Side-chain replacements in a minibinder against an LLM class flavin-dependent oxidoreductase

Target, an oxidoreductase from Actinomycetes: MGPVAGRRRRQARRGPAPLQIEAQAVFRITDDPQPVLDAMRPTLALYIGGMGAKGRNFYNDLVRRYGFEAEAEKIQDLYLAGKKQEAEAAVPDELLRSISLIGPESHVRERIAAYREAGVTTLTITPAGATRDERAGVVEQFRAVVDRS

Starting minibinder, 70 residues: EVDLSDFELIALNPIVITSRRGPRRYMVGIVRDPDGELWFTINDMRRPEEPPAGPFDADSFQRVLAELAR

Modelled complex:
Amino acid sequence: MGPVAGRRRRQARRGPAPLQIEAQAVFRITDDPQPVLDAMRPTLALYIGGMGAKGRNFYNDLVRRYGFEAEAEKIQDLYLAGKKQEAEAAVPDELLRSISLIGPESHVRERIAAYREAGVTTLTITPAGATRDERAGVVEQFRAVVDRS
Amino acid sequence: EVDLSDFELIALNPIVITSRRGPRRYMVGIVRDPDGELWFTINDMRRPEEPPAGPFDADSFQRVLAELAR
Repeated sequence: MGPVAGRRRRQARRGPAPLQIEAQAVFRITDDPQPVLDAMRPTLALYIGGMGAKGRNFYNDLVRRYGFEAEAEKIQDLYLAGKKQEAEAAVPDELLRSISLIGPESHVRERIAAYREAGVTTLTITPAGATRDERAGVVEQFRAVVDRS
Repeated sequence: EVDLSDFELIALNPIVITSRRGPRRYMVGIVRDPDGELWFTINDMRRPEEPPAGPFDADSFQRVLAELAR
């Protein structure tokens, strides 16, 4: 009845050597994520709108494939026309949330679990905060989440 | 050629996979289908003209990552 010792299917894996798969994200636990997300708008508008001509922008092409074709076109048209603030406003909140770990603790934990399910072994965060004291507090939030997971 | 427009984008982040060839950067997407299941995409940032591979389920994606980490 049953095997005496456990056996792993090692031929489907590369053995026990640890994989080094590092994800990087801006991080903050907050019940009011919108101002933190909005601070990222200039960067996303630059990447989606300003990092190449039409048809030659990697970031624009990438987000189109995830269902943001209309938004990517609008952002690029506005940015290349010099309307940078309007391009920033055109960045969907969904994209801002997707590139970051910013939100209530349950949201952040769910996202970290998704990274682990994907096979990520290391999560490196950039703490979001205006002051050194705020960023230090965010680092403590991260450490608490990692320790309890 | 996969249409991801019916999926919710959950995460889109660069990852670094370190292999015998050194560290390499990939763009990883996590999407949720209408039934709530998670799926995973990956795109080599050194080959920006190539579309993302996937979507993969978790088990398949882990095998893709393991192969890239060789």

The target site combined a strand, Gln20 to Ala25, with helical surfaces bearing Phe58, Leu62 and Tyr66, Glu94 to Ile99, and Glu110 to Ala118. The binder's first strand paired with the target strand and continued along these helices. Its other two strands covered largely hydrophobic patches, and its helix lay near target Ile21 and Glu117. All structures and binding effects described here were predicted by computation, and none was measured.

Each variant was made from, and compared with, the working design, meaning the best sequence up to that point.

1. V16I changed a first-strand valine whose backbone hydrogen-bonded to that of target Glu22. Predicted binding was stronger, and the variant became the working design. Isoleucine made the same backbone bond, so the contacts did not explain the gain.

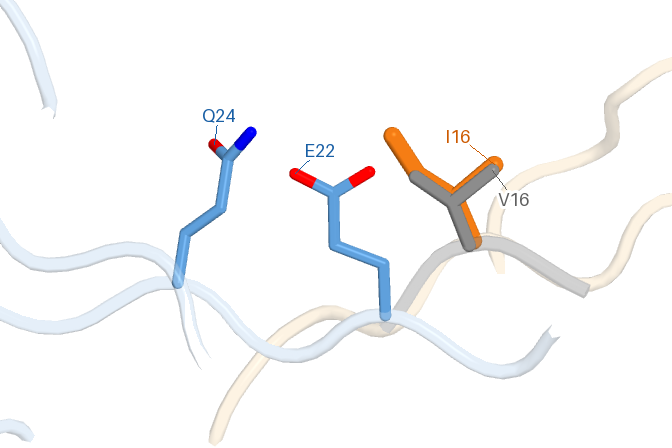
V16I beside target Glu22 and Gln24, with the old side chain gray, the new one orange and target residues blue. Only one of the repeated predictions is pictured each time, with dashes for its possible hydrogen bonds; a bond that most other predictions lack is treated as absent in the text.

2. M27L replaced a second-strand methionine resting on target Phe58 and Leu62. Predicted binding weakened, so methionine stayed. Leucine reached both residues too, but its branched shape may have fitted them less well than the flexible methionine.

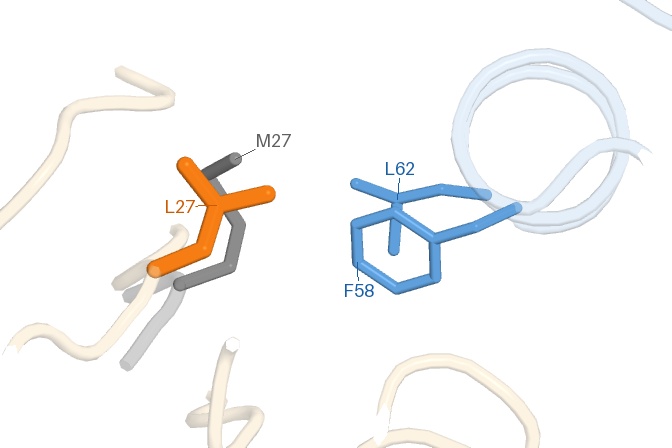
M27L with target Phe58 and Leu62.

3. L9M and E49F altered a first-strand leucine lying against target Tyr66, Phe68 and Ser98, and a loop glutamate that grazed target Arg65. The pair gave weaker predicted binding and was dropped. Met9 added target Leu95 and a backbone hydrogen bond to Ser98, while Phe49 met target Asp61, Leu62 and Arg65. Broader contact apparently did not mean a better fit.

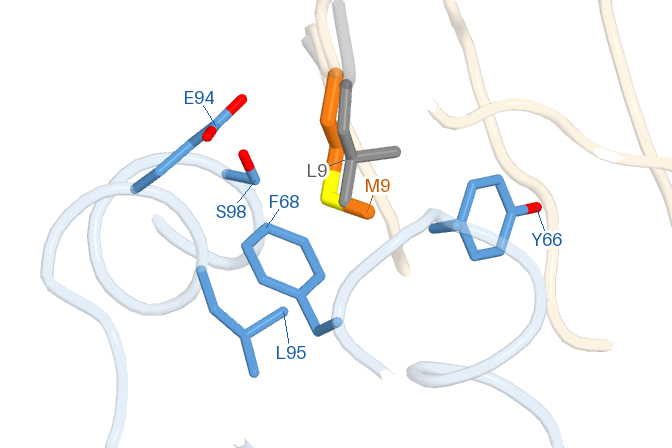
L9M with target Tyr66, Phe68, Glu94, Leu95 and Ser98.

4. G29T and N43D changed a second-strand glycine at the edge of target Tyr66 and a third-strand asparagine just reaching target Phe58 and Leu62. Predicted binding was far weaker, and neither was kept. The binder could not be placed reliably. Threonine may have crowded the tyrosine, or aspartate may have brought charge too near a hydrophobic patch.

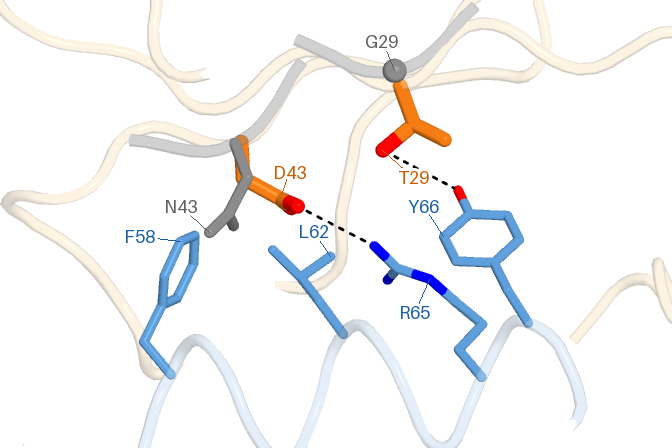
N43D and G29T with target Phe58, Leu62, Arg65 and Tyr66.

5. L9R put arginine where leucine contacted target Tyr66, Phe68 and Ser98. With far weaker predicted binding, it was discarded. Arg9 formed a salt bridge with target Glu94 and bonded to the Tyr66 backbone, but binder positions 4, 9 and 31 stopped packing against that tyrosine, and binder Leu12 left target Leu62. The new polar bonds probably could not repay the disturbed hydrophobic cluster.

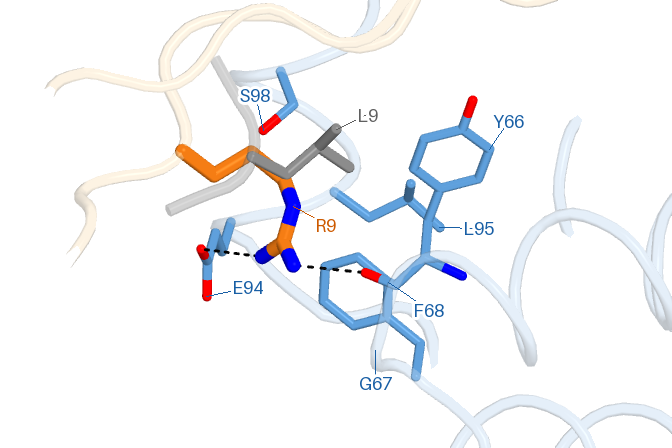
L9R with target Tyr66, Phe68, Glu94 and Ser98.

6. L9M alone replaced the same leucine beside target Tyr66, Phe68 and Ser98. Binding was predicted to be weaker, and leucine remained. Met9 again added target Leu95, while binder Leu65 lost target Gly119. Together with the arginine result, this suggested that the site preferred compact leucine to longer, more flexible chains.

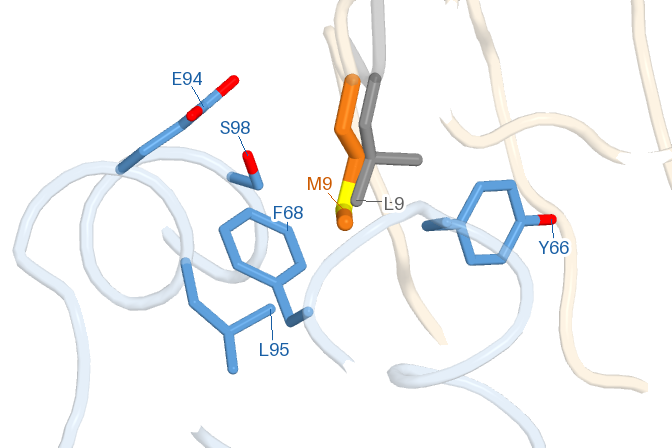
L9M among target Tyr66, Phe68, Leu95 and Ser98.

7. E50A shortened a loop glutamate in marginal contact with target Arg65. The variant was set aside for weaker predicted binding. Ala50 had no lasting target contact, and binder Leu9 and Leu65 lost target Phe68 and Gly119, respectively. The glutamate may have offered a loose electrostatic attraction to the arginine.

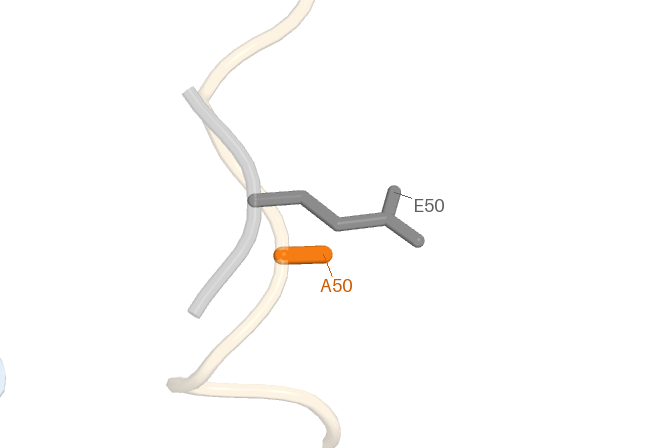
E50A, with no target residue near enough to draw.

8. I16V and A69P restored valine opposite target Glu22 and replaced a helix alanine that brushed target Leu19. Predicted binding came out weaker, leaving the working design unchanged. Val16 kept the backbone bond, Pro69 made no stable contact, and binder Leu65 lost target Ile21 and Gly119. The reversal undid an earlier gain, and proline may also have frayed the helix end.

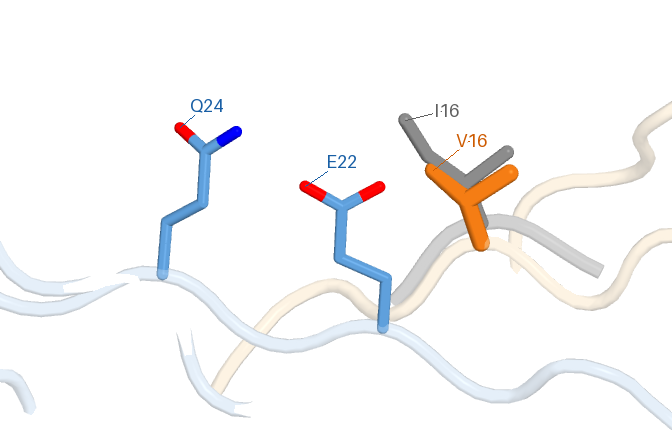
I16V with target Glu22 and Gln24.

9. A11S and A69R replaced a first-strand alanine against target Tyr115 and the helix alanine near target Leu19. Predicted binding was about the same, and both alanines stayed. Ser11 hydrogen-bonded to target Arg111 and Tyr115, and Arg69 lay on target Leu19 and Ile21. The cost of stripping water from polar groups may have offset these contacts.

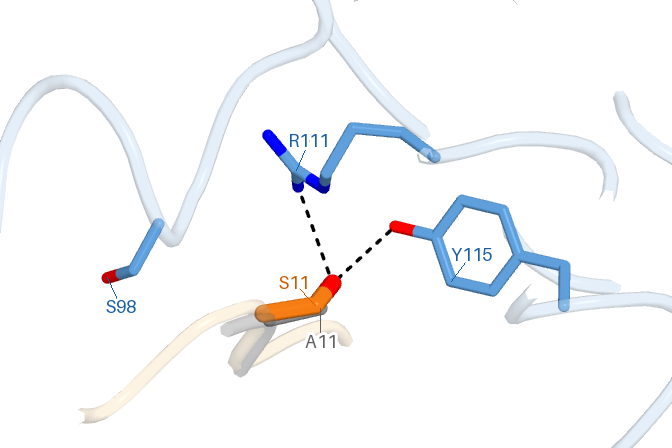
A11S with target Ser98, Arg111 and Tyr115.

10. E8D and L38A shortened a first-strand glutamate that skimmed target Glu94 and a third-strand leucine covering target Ala114. Far weaker predicted binding ruled the pair out. Neither new residue held a target contact. Binder Leu12, Asn13 and Ile30 also lost contacts with target Leu62, Gln24 and Tyr115, respectively. Removing leucine's hydrophobic cover seemed the likelier cause, though it was not tested alone.

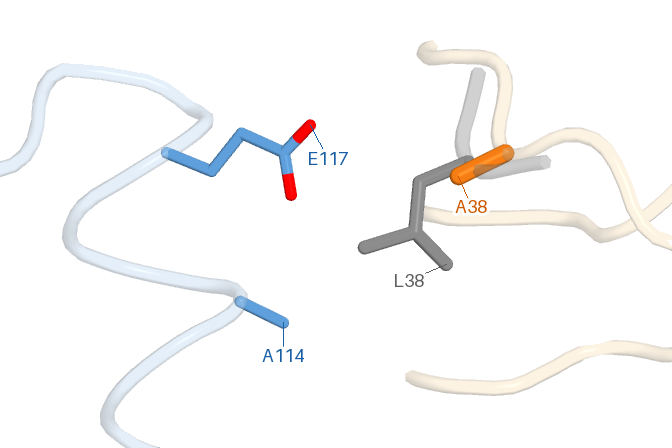
L38A with target Ala114 and Glu117.

11. L4Y and N13Q changed a loop leucine on target Tyr66 and a first-strand asparagine hydrogen-bonded to target Tyr115 and the backbones of Gln24 and Ile99. Predicted binding grew stronger, and both were carried forward. Tyr4 stayed on target Tyr66. Gln13 gave up the bond to target Ile99, kept the others and added packing against Ala23. Aromatic contact or glutamine's longer reach could have helped, but their effects were not separated.

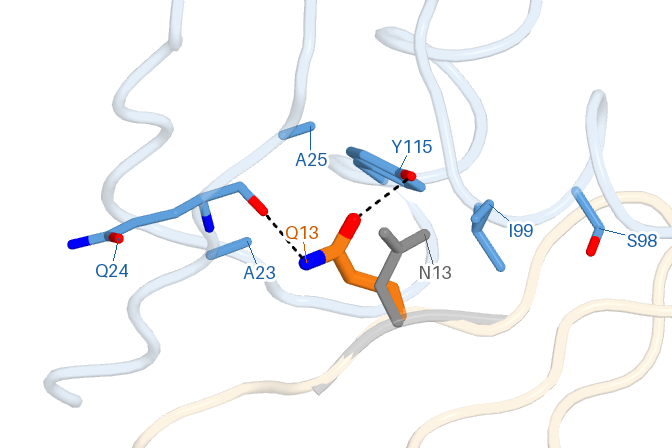
N13Q with target Ala23, Gln24, Ile99 and Tyr115.

12. E49D and P52I altered a loop in which the glutamate made a backbone hydrogen bond with target Arg65 and the proline touched target Arg65 and Tyr66. Predicted binding was weaker, so neither was adopted. Asp49 lost its hold on the target, although Ile52 added target Leu62. The lost bond or the loss of proline's rigidity may have outweighed that packing.

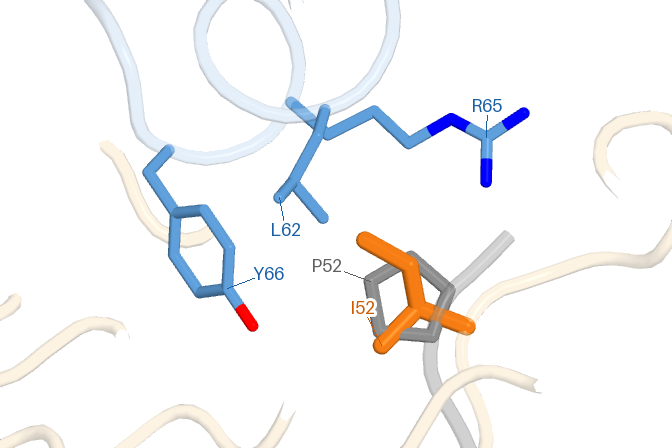
P52I with target Leu62, Arg65 and Tyr66.

13. A11G removed a first-strand methyl group that by now only lightly touched target Ser98, Arg111 and Tyr115. Predicted binding became weaker, and alanine was retained. Gly11 no longer reached target Arg111, and neighboring contacts shifted. Glycine probably made the strand more flexible than alanine or serine did.

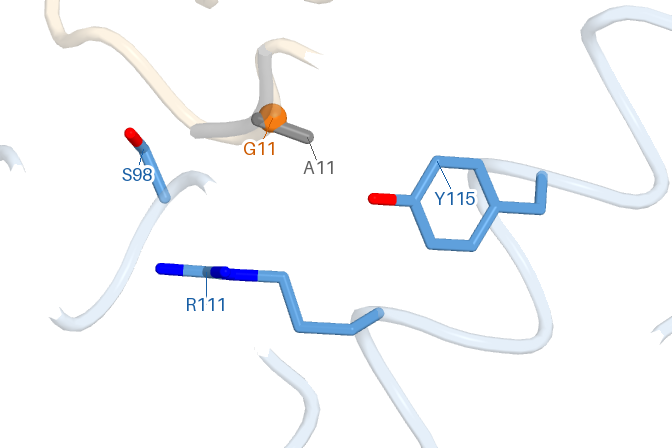
A11G with target Ser98, Arg111 and Tyr115.

14. F40W enlarged a third-strand ring lying over target Glu117 and Ala118. The result was far weaker predicted binding, and phenylalanine stayed. Trp40 touched the same residues, so the contacts did not account for the drop. The larger ring may have been hard to accommodate against the target helix.

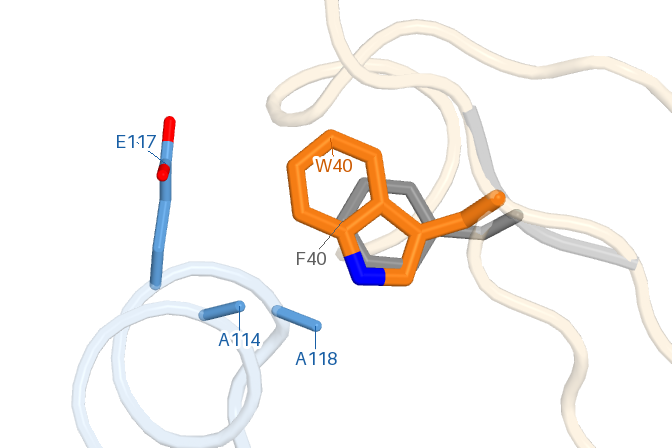
F40W with target Ala114, Glu117 and Ala118.

15. Q62N shortened a helix glutamine that hydrogen-bonded to the backbone of target Glu117. Predicted binding was far stronger, making this the working design. Asn62 kept the bond. Binder Ala11 gained target Arg111, binder Leu65 regained target Gly119, and binder Ile15 traded target Ile21 for Ala23. A shorter amide perhaps let the helix settle closer.

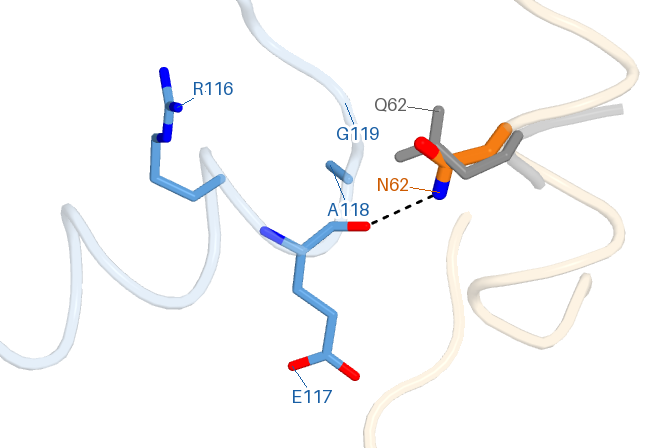
Q62N with target Arg116, Glu117, Ala118 and Gly119.

16. V28L and A66R replaced a second-strand valine with no consistent target contact and a helix alanine just reaching target Leu19. Both were kept, as predicted binding was stronger. Leu28 now reached target Ala118, and Arg66 lay against target Leu19, presumably through its aliphatic stem. Either extension could have supplied the gain.

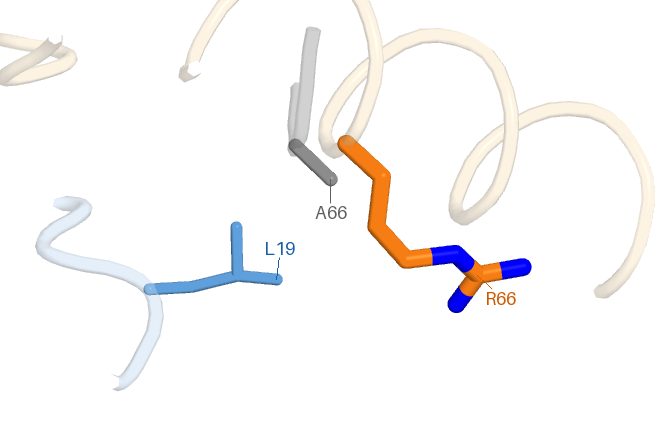
A66R with target Leu19.

17. Q13Y replaced the first-strand glutamine that touched target Ala23 and hydrogen-bonded to target Tyr115 and the Gln24 backbone. Predicted binding weakened, and glutamine remained. Tyr13 rested on target Ala25 and Ile99 with neither hydrogen bond, suggesting that the amide shared by asparagine and glutamine mattered more than bulk.

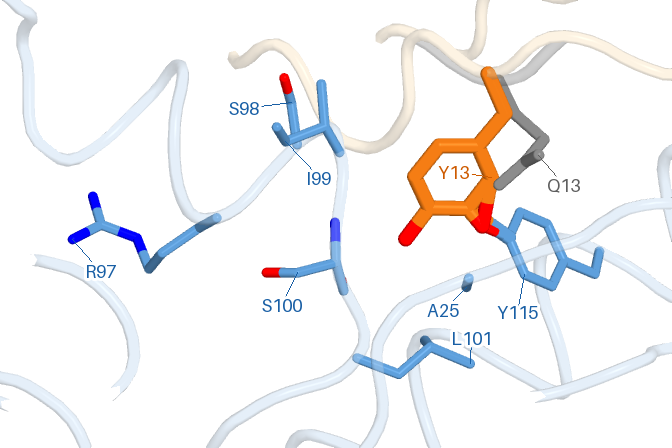
Q13Y with target Ala25, Ser98, Ile99 and Tyr115.

The best design carried L4Y, N13Q, V16I, V28L, Q62N and A66R. Its predicted binding was far stronger than that of the starting binder, and its interface was modelled with confidence.

Final sequence: EVDYSDFELIALQPIIITSRRGPRRYMLGIVRDPDGELWFTINDMRRPEEPPAGPFDADSFNRVLRELAR

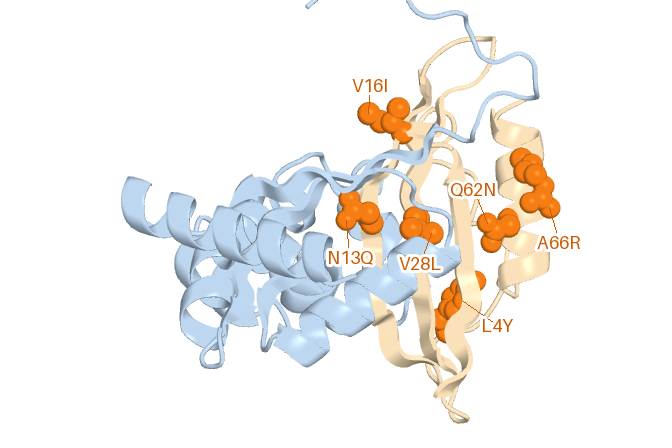
The final complex, with the target pale blue, the binder pale orange and side chains that differ from the start as orange spheres.

The predictions favored a binder that paired its backbone with target Gln20 and Glu22, with isoleucine over valine at binder position 16, and that covered two hydrophobic patches. Around target Leu62 and Tyr66, the cover came from binder Tyr4, Leu9, Leu12, Met27, Val31 and Pro52. Around target Ala114, Tyr115 and Ala118, it came from binder Ala11, Leu28, Ile30, Leu38, Phe40 and Phe61. Amides suited the binder positions that bonded to the target backbone: glutamine or asparagine at 13, and especially the short asparagine at 62.

The predictions disfavored long or charged side chains at binder position 9, glycine at 11, tyrosine at 13, leucine at 27, tryptophan at 40 and alanine at 50. The pairs G29T with N43D and E8D with L38A were particularly costly. Overall, they favored side chains sized to preserve existing packing and hydrogen bonds over those that merely touched more of the target.